Designing a nanobody against a GlxA family transcriptional regulator

How does a binder cover exposed aromatic and aliphatic side chains while also satisfying the charged groups around them? That was the problem at this largely helical site on a Burkholderiaceae GlxA family transcriptional regulator with an amidase domain, where tryptophan, tyrosine and leucines lay among aspartates and arginines.

Target sequence, possibly a single domain of the protein: MIAIQQYMLDNLAVEHTLASLAERAHMSARNMTRLFSKECGIRPTLFLNNARIDAARRYLESTDLPLRDIARWCGFDGTDGLRRTFQRRLQINPADYRSRFRSADSPDRRQDVVAHAR

Starting nanobody (VHH): QVQLVETGGGLVQAGGSLRLSCAASGRTSSDDPMAWFRQAPGTEREFVALIFDSGSAIYADSVKGRFVISRDNDKNMAYLQMNSLKSEDTAIYYCGAGVRGSPGVLPPSGAVDYWGQGTQVTVSS

Structure prediction before any mutation:
């Protein structure tokens, strides 16, 4: 299943279905889903969604790409899809996420100890 | 389907400038963004810059502030203006199209759907 993981990571914007992933793995959709879940601990669709969110976070942090380009490149359903996913999963809209991260780069900034010990 | 032709490479002294051009044919909006990669002898092909049809661009840290990527959407052209060239910029420069998003900020060469033949840039001291 590592090859299927890597394929999804290299093709975030492609519309993946269980059927298309199973065809690539040369097995049934049922068997592919079972093996993937056993090896990765999560279903293929959740793996893909997590990878898309993580990529979008990095683009928001490290680039000036507009939300439209981030959404297209990561495979979200437009900027609305990106916003809904960020609100649902991270409780913040993408523009505010970027703004908050940019504020962290202030010259007088010290790391807040507000969050996790890790 | 997509064909990419690079021009503008050559020999230049350190501190000099070159402008690379990439002419694309058969490219559609689904083959966005366009990018420049480079490969020095004995190294892997590495990301230099990319540009979306919107004009938004990403650069590798090693070229930020020295290189400027641009495009002419009507002519299906991408350009790389390379200023303040250093000997470590010596490489074959490849134009790419259909660069896919990846978990990393900078796309690997495996994320590129179409490549040109490359143009040599040699920076002498």
């Amino acid at each position: 299943m590592i090859a299927i993981q890597q394929y999804m990571l290299d093709n975030l914007a492609v519309e993946h279905t269980l059927a298309s992933l199973a065809e690539r793995a040369h097995m049934s959709a049922r068997n592919m889903t079972r093996l993937f879940s056993k090896e990765c601990g999560i279903r293929p669709t959740l793996f893909l969604n997590n990878a898309r969110i993580d990529a979008a976070r990095r683009y928001l942090e490290s680039t000036d790409l507009p939300l439209r380009d981030i959404a297209r490149w990561c495979g979200f359903d437009g900027t609305d899809g990106l916003r809904r996913t960020f609100q649902r999963r991270l409780q913040i809209n993408p523009a505010d996420y970027r703004s908050r991260f940019r504020s962290a780069d202030s010259p007088d900034r010290r790391q807040d100890v507000v969050a996790h010990a890790r | 389907q997509v064909q990419l032709v690079e021009t503008g490479g050559g020999l230049v002294q350190a501190g000099g400038s070159l402008r690379l051009s990439c002419a694309a044919s058969g490219r559609t909006s689904s083959d966005d963004p366009m990018a420049w990669f480079r490969q020095a002898p004995g190294t892997e092909r590495e990301f230099v810059a990319l540009i979306f049809d919107s004009g938004s661009a990403i650069y590798a840290d090693s070229v930020k502030g020295r290189f400027v990527i641009s495009r002419d959407n009507d002519k299906n052209m991408a350009y790389l203006q390379m200023n303040s060239l250093k000997s470590e910029d010596t490489a074959i420069y490849y134009c790419g199209a259909g660069v896919r998003g990846s978990p990393g900020v900078l796309p690997p060469s495996g994320a590129v759907d179409y490549w040109g033949q490359g143009t040599q840039v040699t920076v002498s001291s």

Every structure and every effect on binding below was computed, and none was measured. Residues are numbered sequentially along each chain, without an antibody numbering scheme.

In the starting model, binder Pro33, Leu50, Phe52 and Ile58 gathered around target Trp73, while CDR3 ran past target Leu9, Asp10, Arg58 and Tyr59. Each mutant was made from, and compared with, the current lead, meaning the best design up to that point.

Mutant 1. S54T added a methyl group to a CDR2 serine that hydrogen-bonded to target Asp69. Predicted binding was essentially unchanged, and the serine stayed. Threonine kept the bond and also rested against Asp69, so the methyl seemed to be tolerated without adding much.

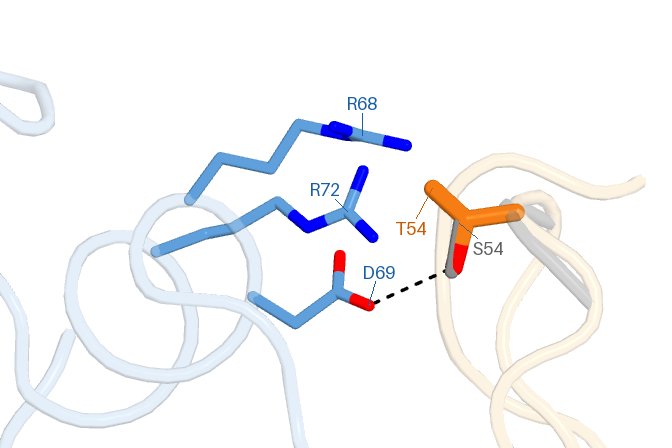
S54T near target Arg68, Asp69 and Arg72, with the old binder overlaid on the new pose, the old side chain in gray, the new one in orange and target residues in blue. Dashes in these pictures mark polar contacts in a single prediction; only those that persist from model to model count as bonds in the text.

Mutant 2. F52Y put a hydroxyl on the CDR2 phenylalanine that lay against target Leu65, Asp69 and Trp73. This mutant was predicted to bind far worse. It could not be placed reliably on the target, so the cause is uncertain, but burying a hydroxyl without a partner may have been costly.

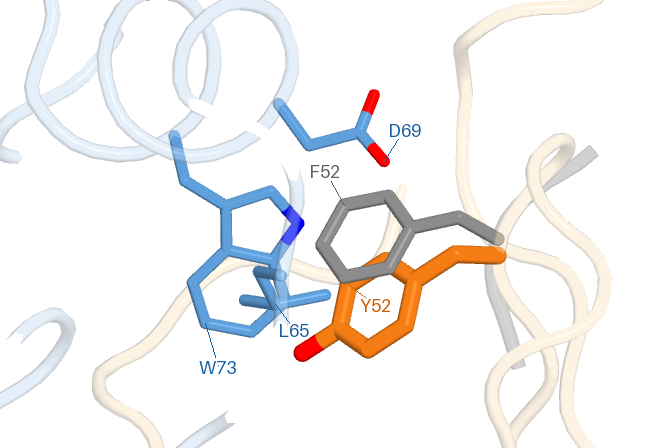
F52Y with target Leu65, Asp69 and Trp73.

Mutant 3. D53E lengthened a CDR2 aspartate that formed a salt bridge with target Arg72 while sitting near the like charge of target Asp69. Predicted binding was about the same, so the mutation was not kept. Glutamate made no consistent contact, but the backbone of binder Ser29 gained a hydrogen bond to Arg72. That bond and reduced repulsion may have offset the lost bridge.

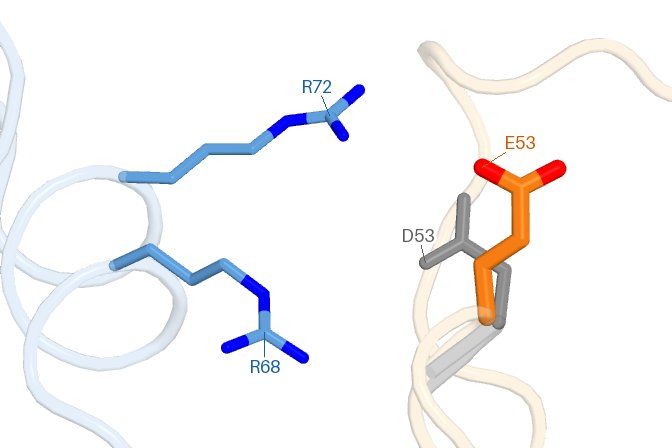
D53E with target Arg68 and Arg72.

Mutant 4. G101S gave a side chain to a CDR3 glycine that only grazed target Leu9, Asp10, Leu12, Tyr59 and Trp73. Predicted binding improved, and this mutant became the current lead. Serine nestled against Tyr59 and Trp73 and hydrogen-bonded to the Trp73 backbone. It probably filled a small gap while satisfying a polar group there.

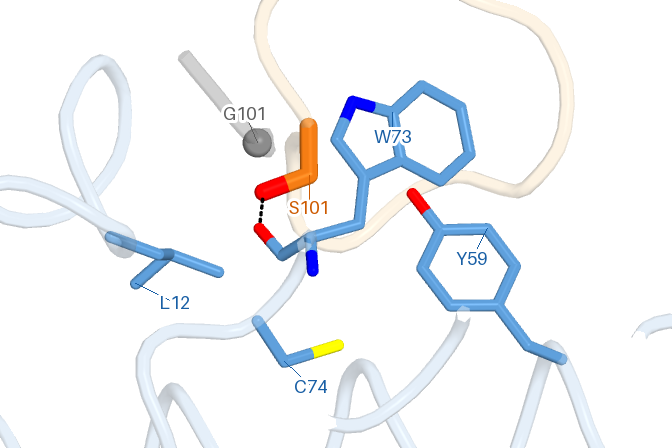
G101S among target Leu12, Tyr59, Trp73 and Cys74.

Mutant 5. A111H replaced a CDR3 alanine that had no lasting contact with the target. The mutation was predicted to boost binding and joined G101S in the current lead. Histidine leaned on target Asp10 and hydrogen-bonded to it. The longer side chain apparently brought a donor within reach of an acid that alanine could not engage.

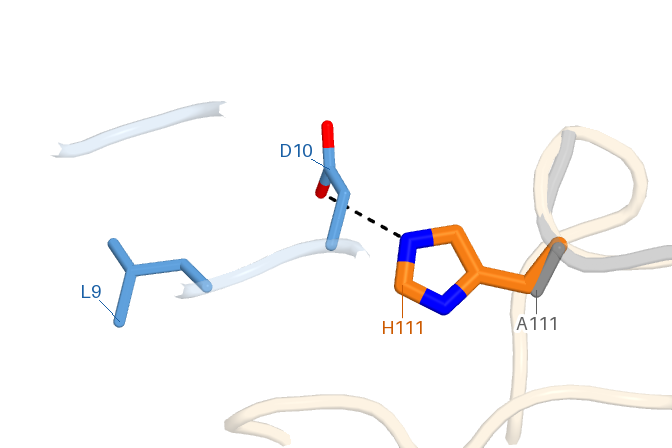
A111H beside target Leu9 and Asp10.

Mutant 6. P103Y exchanged a CDR3 proline that touched target Leu9 and made a backbone hydrogen bond to target Arg58. Predicted binding was sharply reduced. Tyrosine kept those interactions and added others, including a hydrogen bond to target Asp54, but binder Ile58 lost contact with target Trp73, binder Val99 lost its bond to that residue, and binder Ser101 came off target Tyr59. Proline may have held the loop in a shape that suited the wider interface.

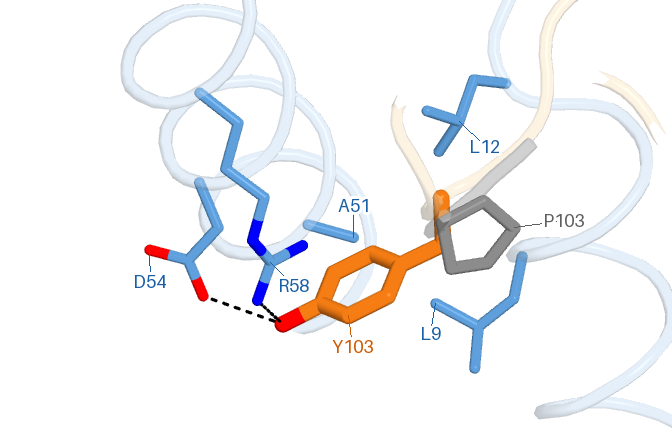
P103Y with target Leu9, Ala51, Asp54 and Arg58.

Mutant 7. F52W enlarged the CDR2 ring that contacted target Leu65, Asp69 and Trp73. It was predicted to diminish binding greatly. Tryptophan still reached Leu65 and Trp73 but not Asp69, and binder Ser101 and Ser102 both lost interactions with target Tyr59. The bigger ring may have shifted the binder enough to disturb CDR3.

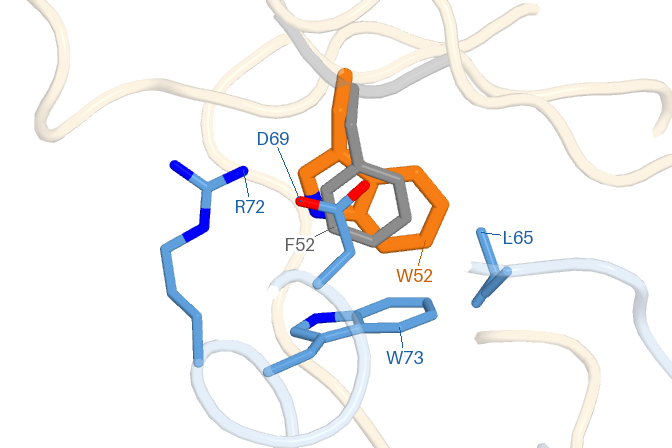
F52W with target Leu65, Asp69, Arg72 and Trp73.

Mutant 8. S101L put a hydrophobic side chain in place of the CDR3 serine that touched target Tyr59 and Trp73 and bonded to the latter's backbone. The result was much worse predicted binding. Leucine contacted both rings plus target Leu12 and Cys74, but it gave up the hydrogen bond, and binder Ser102 lost its own to Tyr59. The extra bulk probably disrupted the loop's polar contacts.

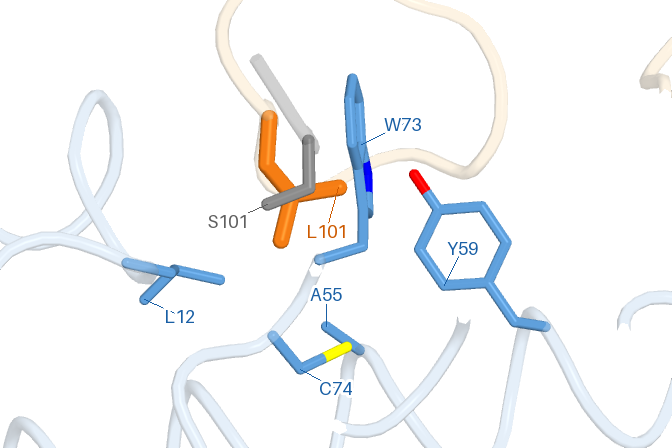
S101L among target Leu12, Tyr59, Trp73 and Cys74.

Mutant 9. S56G removed a CDR2 side chain that rested on target Pro66. This left predicted binding effectively unchanged, and the current lead stood. Glycine merely brushed target Leu65, Pro66 and Asp69, and binder Gly104 lost its backbone bond to target Tyr59. The Pro66 contact appeared to contribute little.

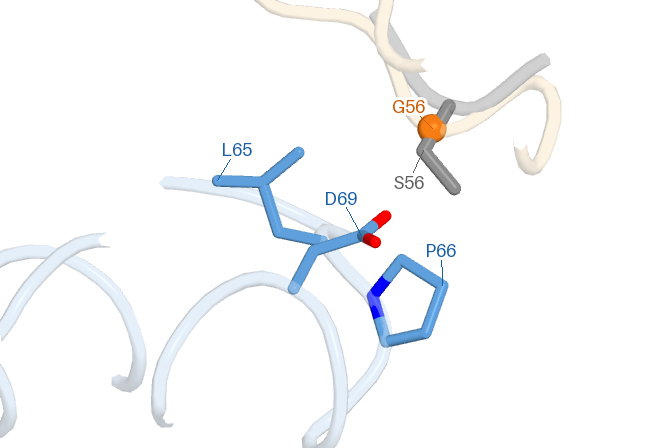
S56G near target Leu65, Pro66 and Asp69.

Mutant 10. F52K swapped the CDR2 ring lying on target Leu65, Asp69 and Trp73 for a flexible, positively charged chain. Predicted binding fell steeply, and no dependable binding arrangement emerged. Any attraction to Asp69 presumably failed to make up for losing a flat hydrophobic surface.

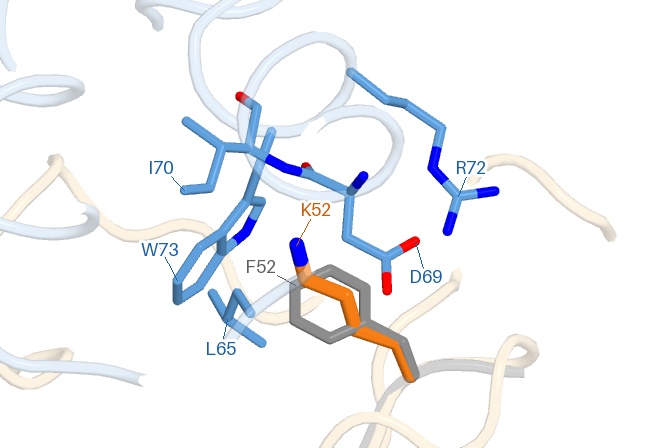
F52K overlaid on the earlier design's pose, with target Leu65, Asp69, Arg72 and Trp73.

Mutant 11. H111T shortened the CDR3 residue that touched and hydrogen-bonded to target Asp10. The mutant was predicted to bind worse. Threonine hardly reached Asp10. It can donate a hydrogen bond too, so this result, together with the earlier alanine, suggested that length mattered here.

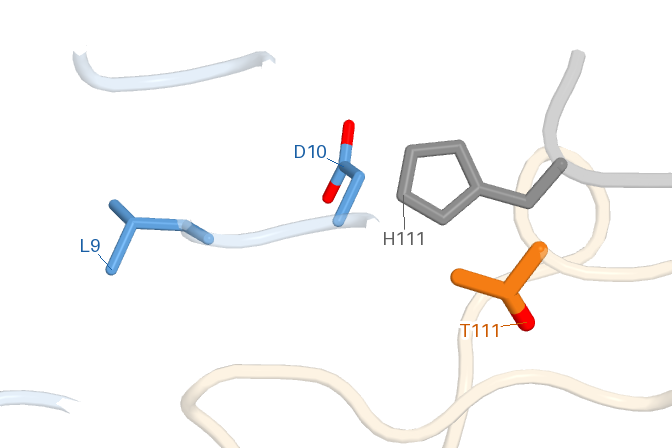
H111T beside target Leu9 and Asp10.

Mutant 12. I58P changed a CDR2 isoleucine that spanned target Thr63, Leu65 and Trp73 in the current lead. Predicted binding was greatly reduced. Proline retained only the Leu65 contact. Lost hydrophobic coverage was a likely cause, and proline's constrained backbone, which lacks an amide hydrogen, may also have distorted the strand.

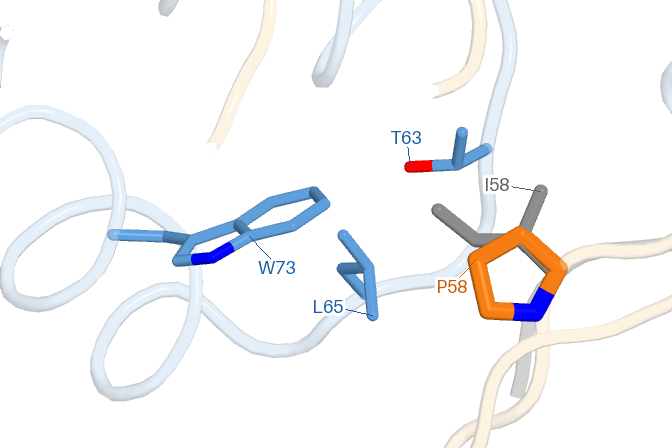
I58P with target Thr63, Leu65 and Trp73.

Mutant 13. F52H placed a smaller, more polar ring where the CDR2 phenylalanine met target Leu65, Asp69 and Trp73. It was predicted to bind far worse, and the modelled complex was too uncertain to yield contacts. Taken with tyrosine, tryptophan and lysine, histidine suggested that this spot needed both the size and the nonpolar character of phenylalanine.

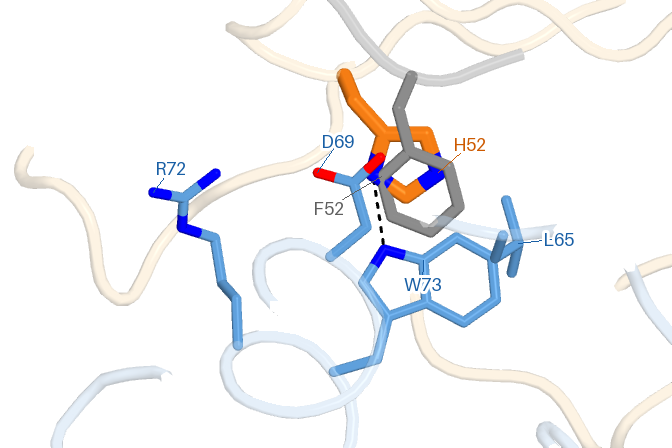
F52H with target Leu65, Asp69, Arg72 and Trp73.

Mutant 14. V99A trimmed a CDR3 valine whose backbone hydrogen-bonded to target Trp73. A large reduction in predicted binding followed. Alanine kept that bond, and binder Val105 even gained a backbone bond to target Tyr59, so the contacts did not explain the loss. Valine may have supported the loop from within the nanobody.

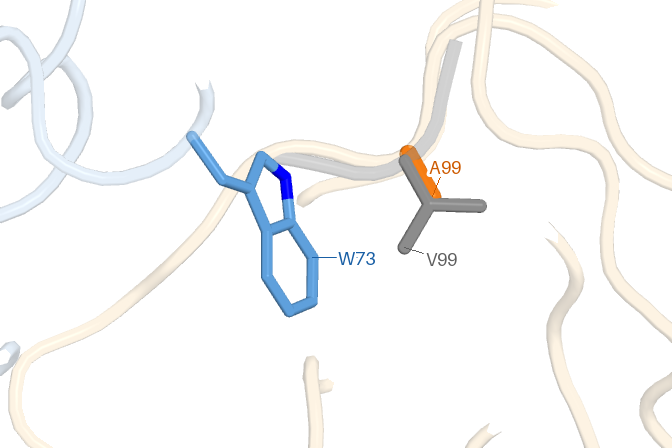
V99A next to target Trp73.

Mutant 15. L50R introduced a charge at a CDR2 leucine that sat against target Trp73. The mutation was predicted to diminish binding. Arginine still touched Trp73 and bonded to target Tyr59, and binder Ser101 and Val105 gained hydrogen bonds. However, binder Ile58 and Val99 lost their Trp73 interactions, and binder Arg100 lost its bond to the backbone of target Asp10. The new polar contacts apparently did not repay that disruption.

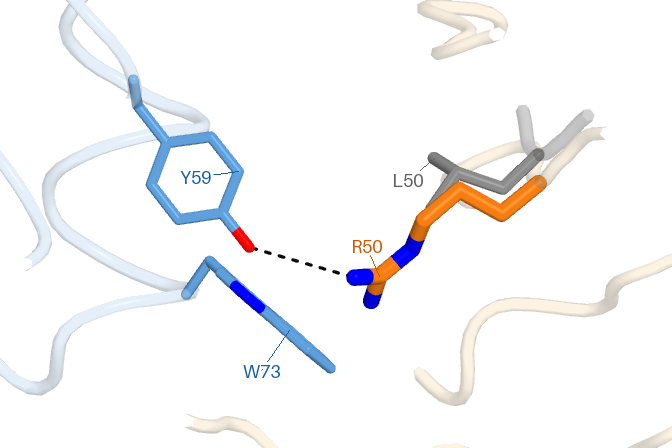
L50R with target Tyr59 and Trp73.

Mutant 16. S101E put an acid at the CDR3 serine that lay against target Tyr59 and Trp73 and bonded to the Trp73 backbone. Predicted binding was much worse. Glutamate touched both rings and bonded to Tyr59 instead, while binder Pro103, Gly104 and Val105 lost interactions with target Leu9, Tyr59 and Arg58, respectively. Like leucine, it was probably too large, with the added cost of partly burying a charge.

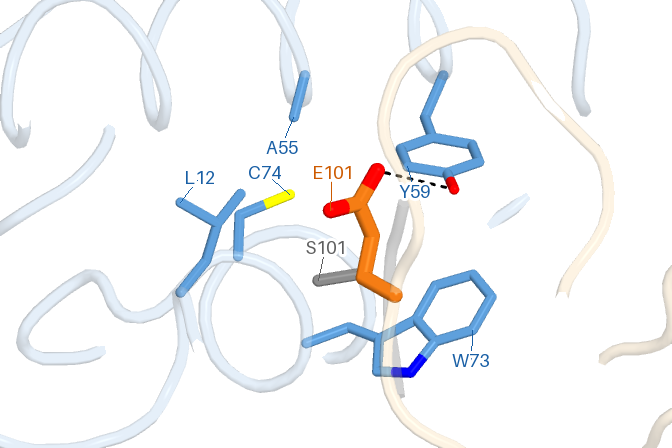
S101E among target Leu12, Tyr59, Trp73 and Cys74.

Mutant 17. D53S neutralized the CDR2 aspartate that paired with target Arg72 close to target Asp69. Predicted binding was reduced. Serine found no stable partner, binder Asp31 came against Arg72, and binder Ile58 left target Trp73. Glutamate had also lost the salt bridge but without penalty, so a negative charge in this area may have mattered more than the exact pairing.

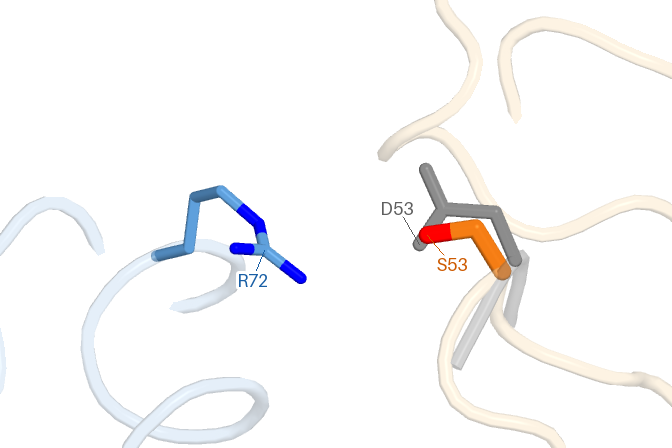
D53S next to target Arg72.

Mutant 18. G104V added a branched side chain to a CDR3 glycine whose backbone bonded to target Tyr59. This mutant was predicted to bind worse. Valine lost the bond and only skimmed Tyr59, perhaps because it could not adopt the backbone angles open to glycine.

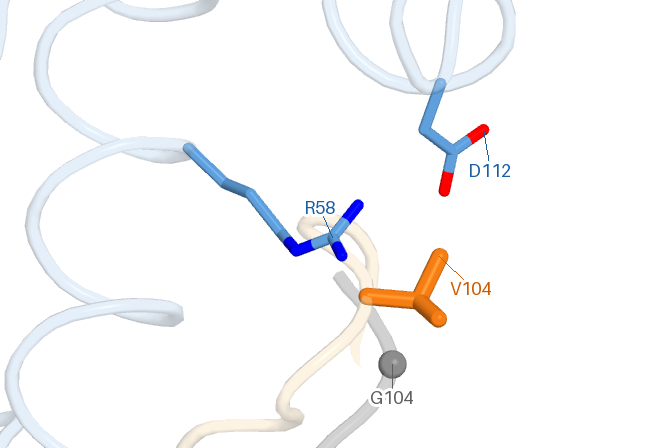
G104V with target Arg58 and Asp112.

The best design overall was mutant 5, G101S+A111H. It was predicted to bind far better than the starting nanobody, although confidence in its modelled interface was only moderate.

Final sequence: QVQLVETGGGLVQAGGSLRLSCAASGRTSSDDPMAWFRQAPGTEREFVALIFDSGSAIYADSVKGRFVISRDNDKNMAYLQMNSLKSEDTAIYYCGAGVRSSPGVLPPSGHVDYWGQGTQVTVSS

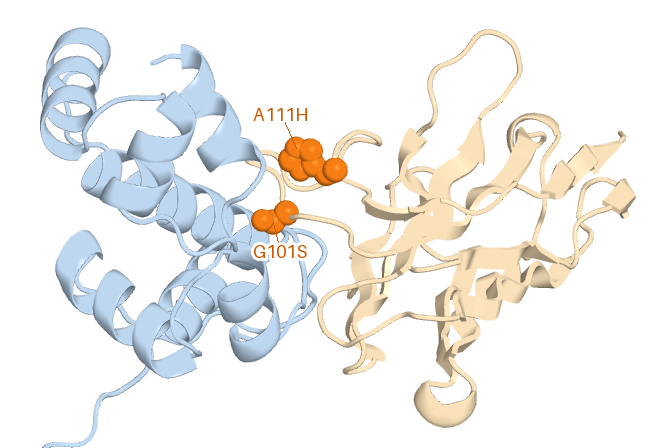
The whole final complex, with the target in pale blue, the binder in pale orange and the G101S+A111H side chains as orange spheres.

The predictions favored a closely fitted hydrophobic cluster around target Trp73 and Leu65, built from binder Pro33, Leu50, Phe52 and Ile58, with phenylalanine far ahead of every alternative tried at position 52. Beside the cluster, they favored an acid at binder position 53, near target Arg72, and accepted either serine or threonine at 54 and serine or glycine at 56.

In CDR3, they favored a small hydrogen-bonding side chain at 101, against target Tyr59 and Trp73, and a histidine at 111 that could reach target Asp10. Both gains came at positions that had made little or no contact. Binder Val99, Pro103 and Gly104 were best left alone, probably because they shaped a loop that bound largely through its backbone.

The changes to avoid were bulk or charge at binder position 101, charge or proline substitutions in the CDR2 hydrophobic cluster, and mutations that won local contacts at the expense of the existing fit around target Tyr59 and Trp73.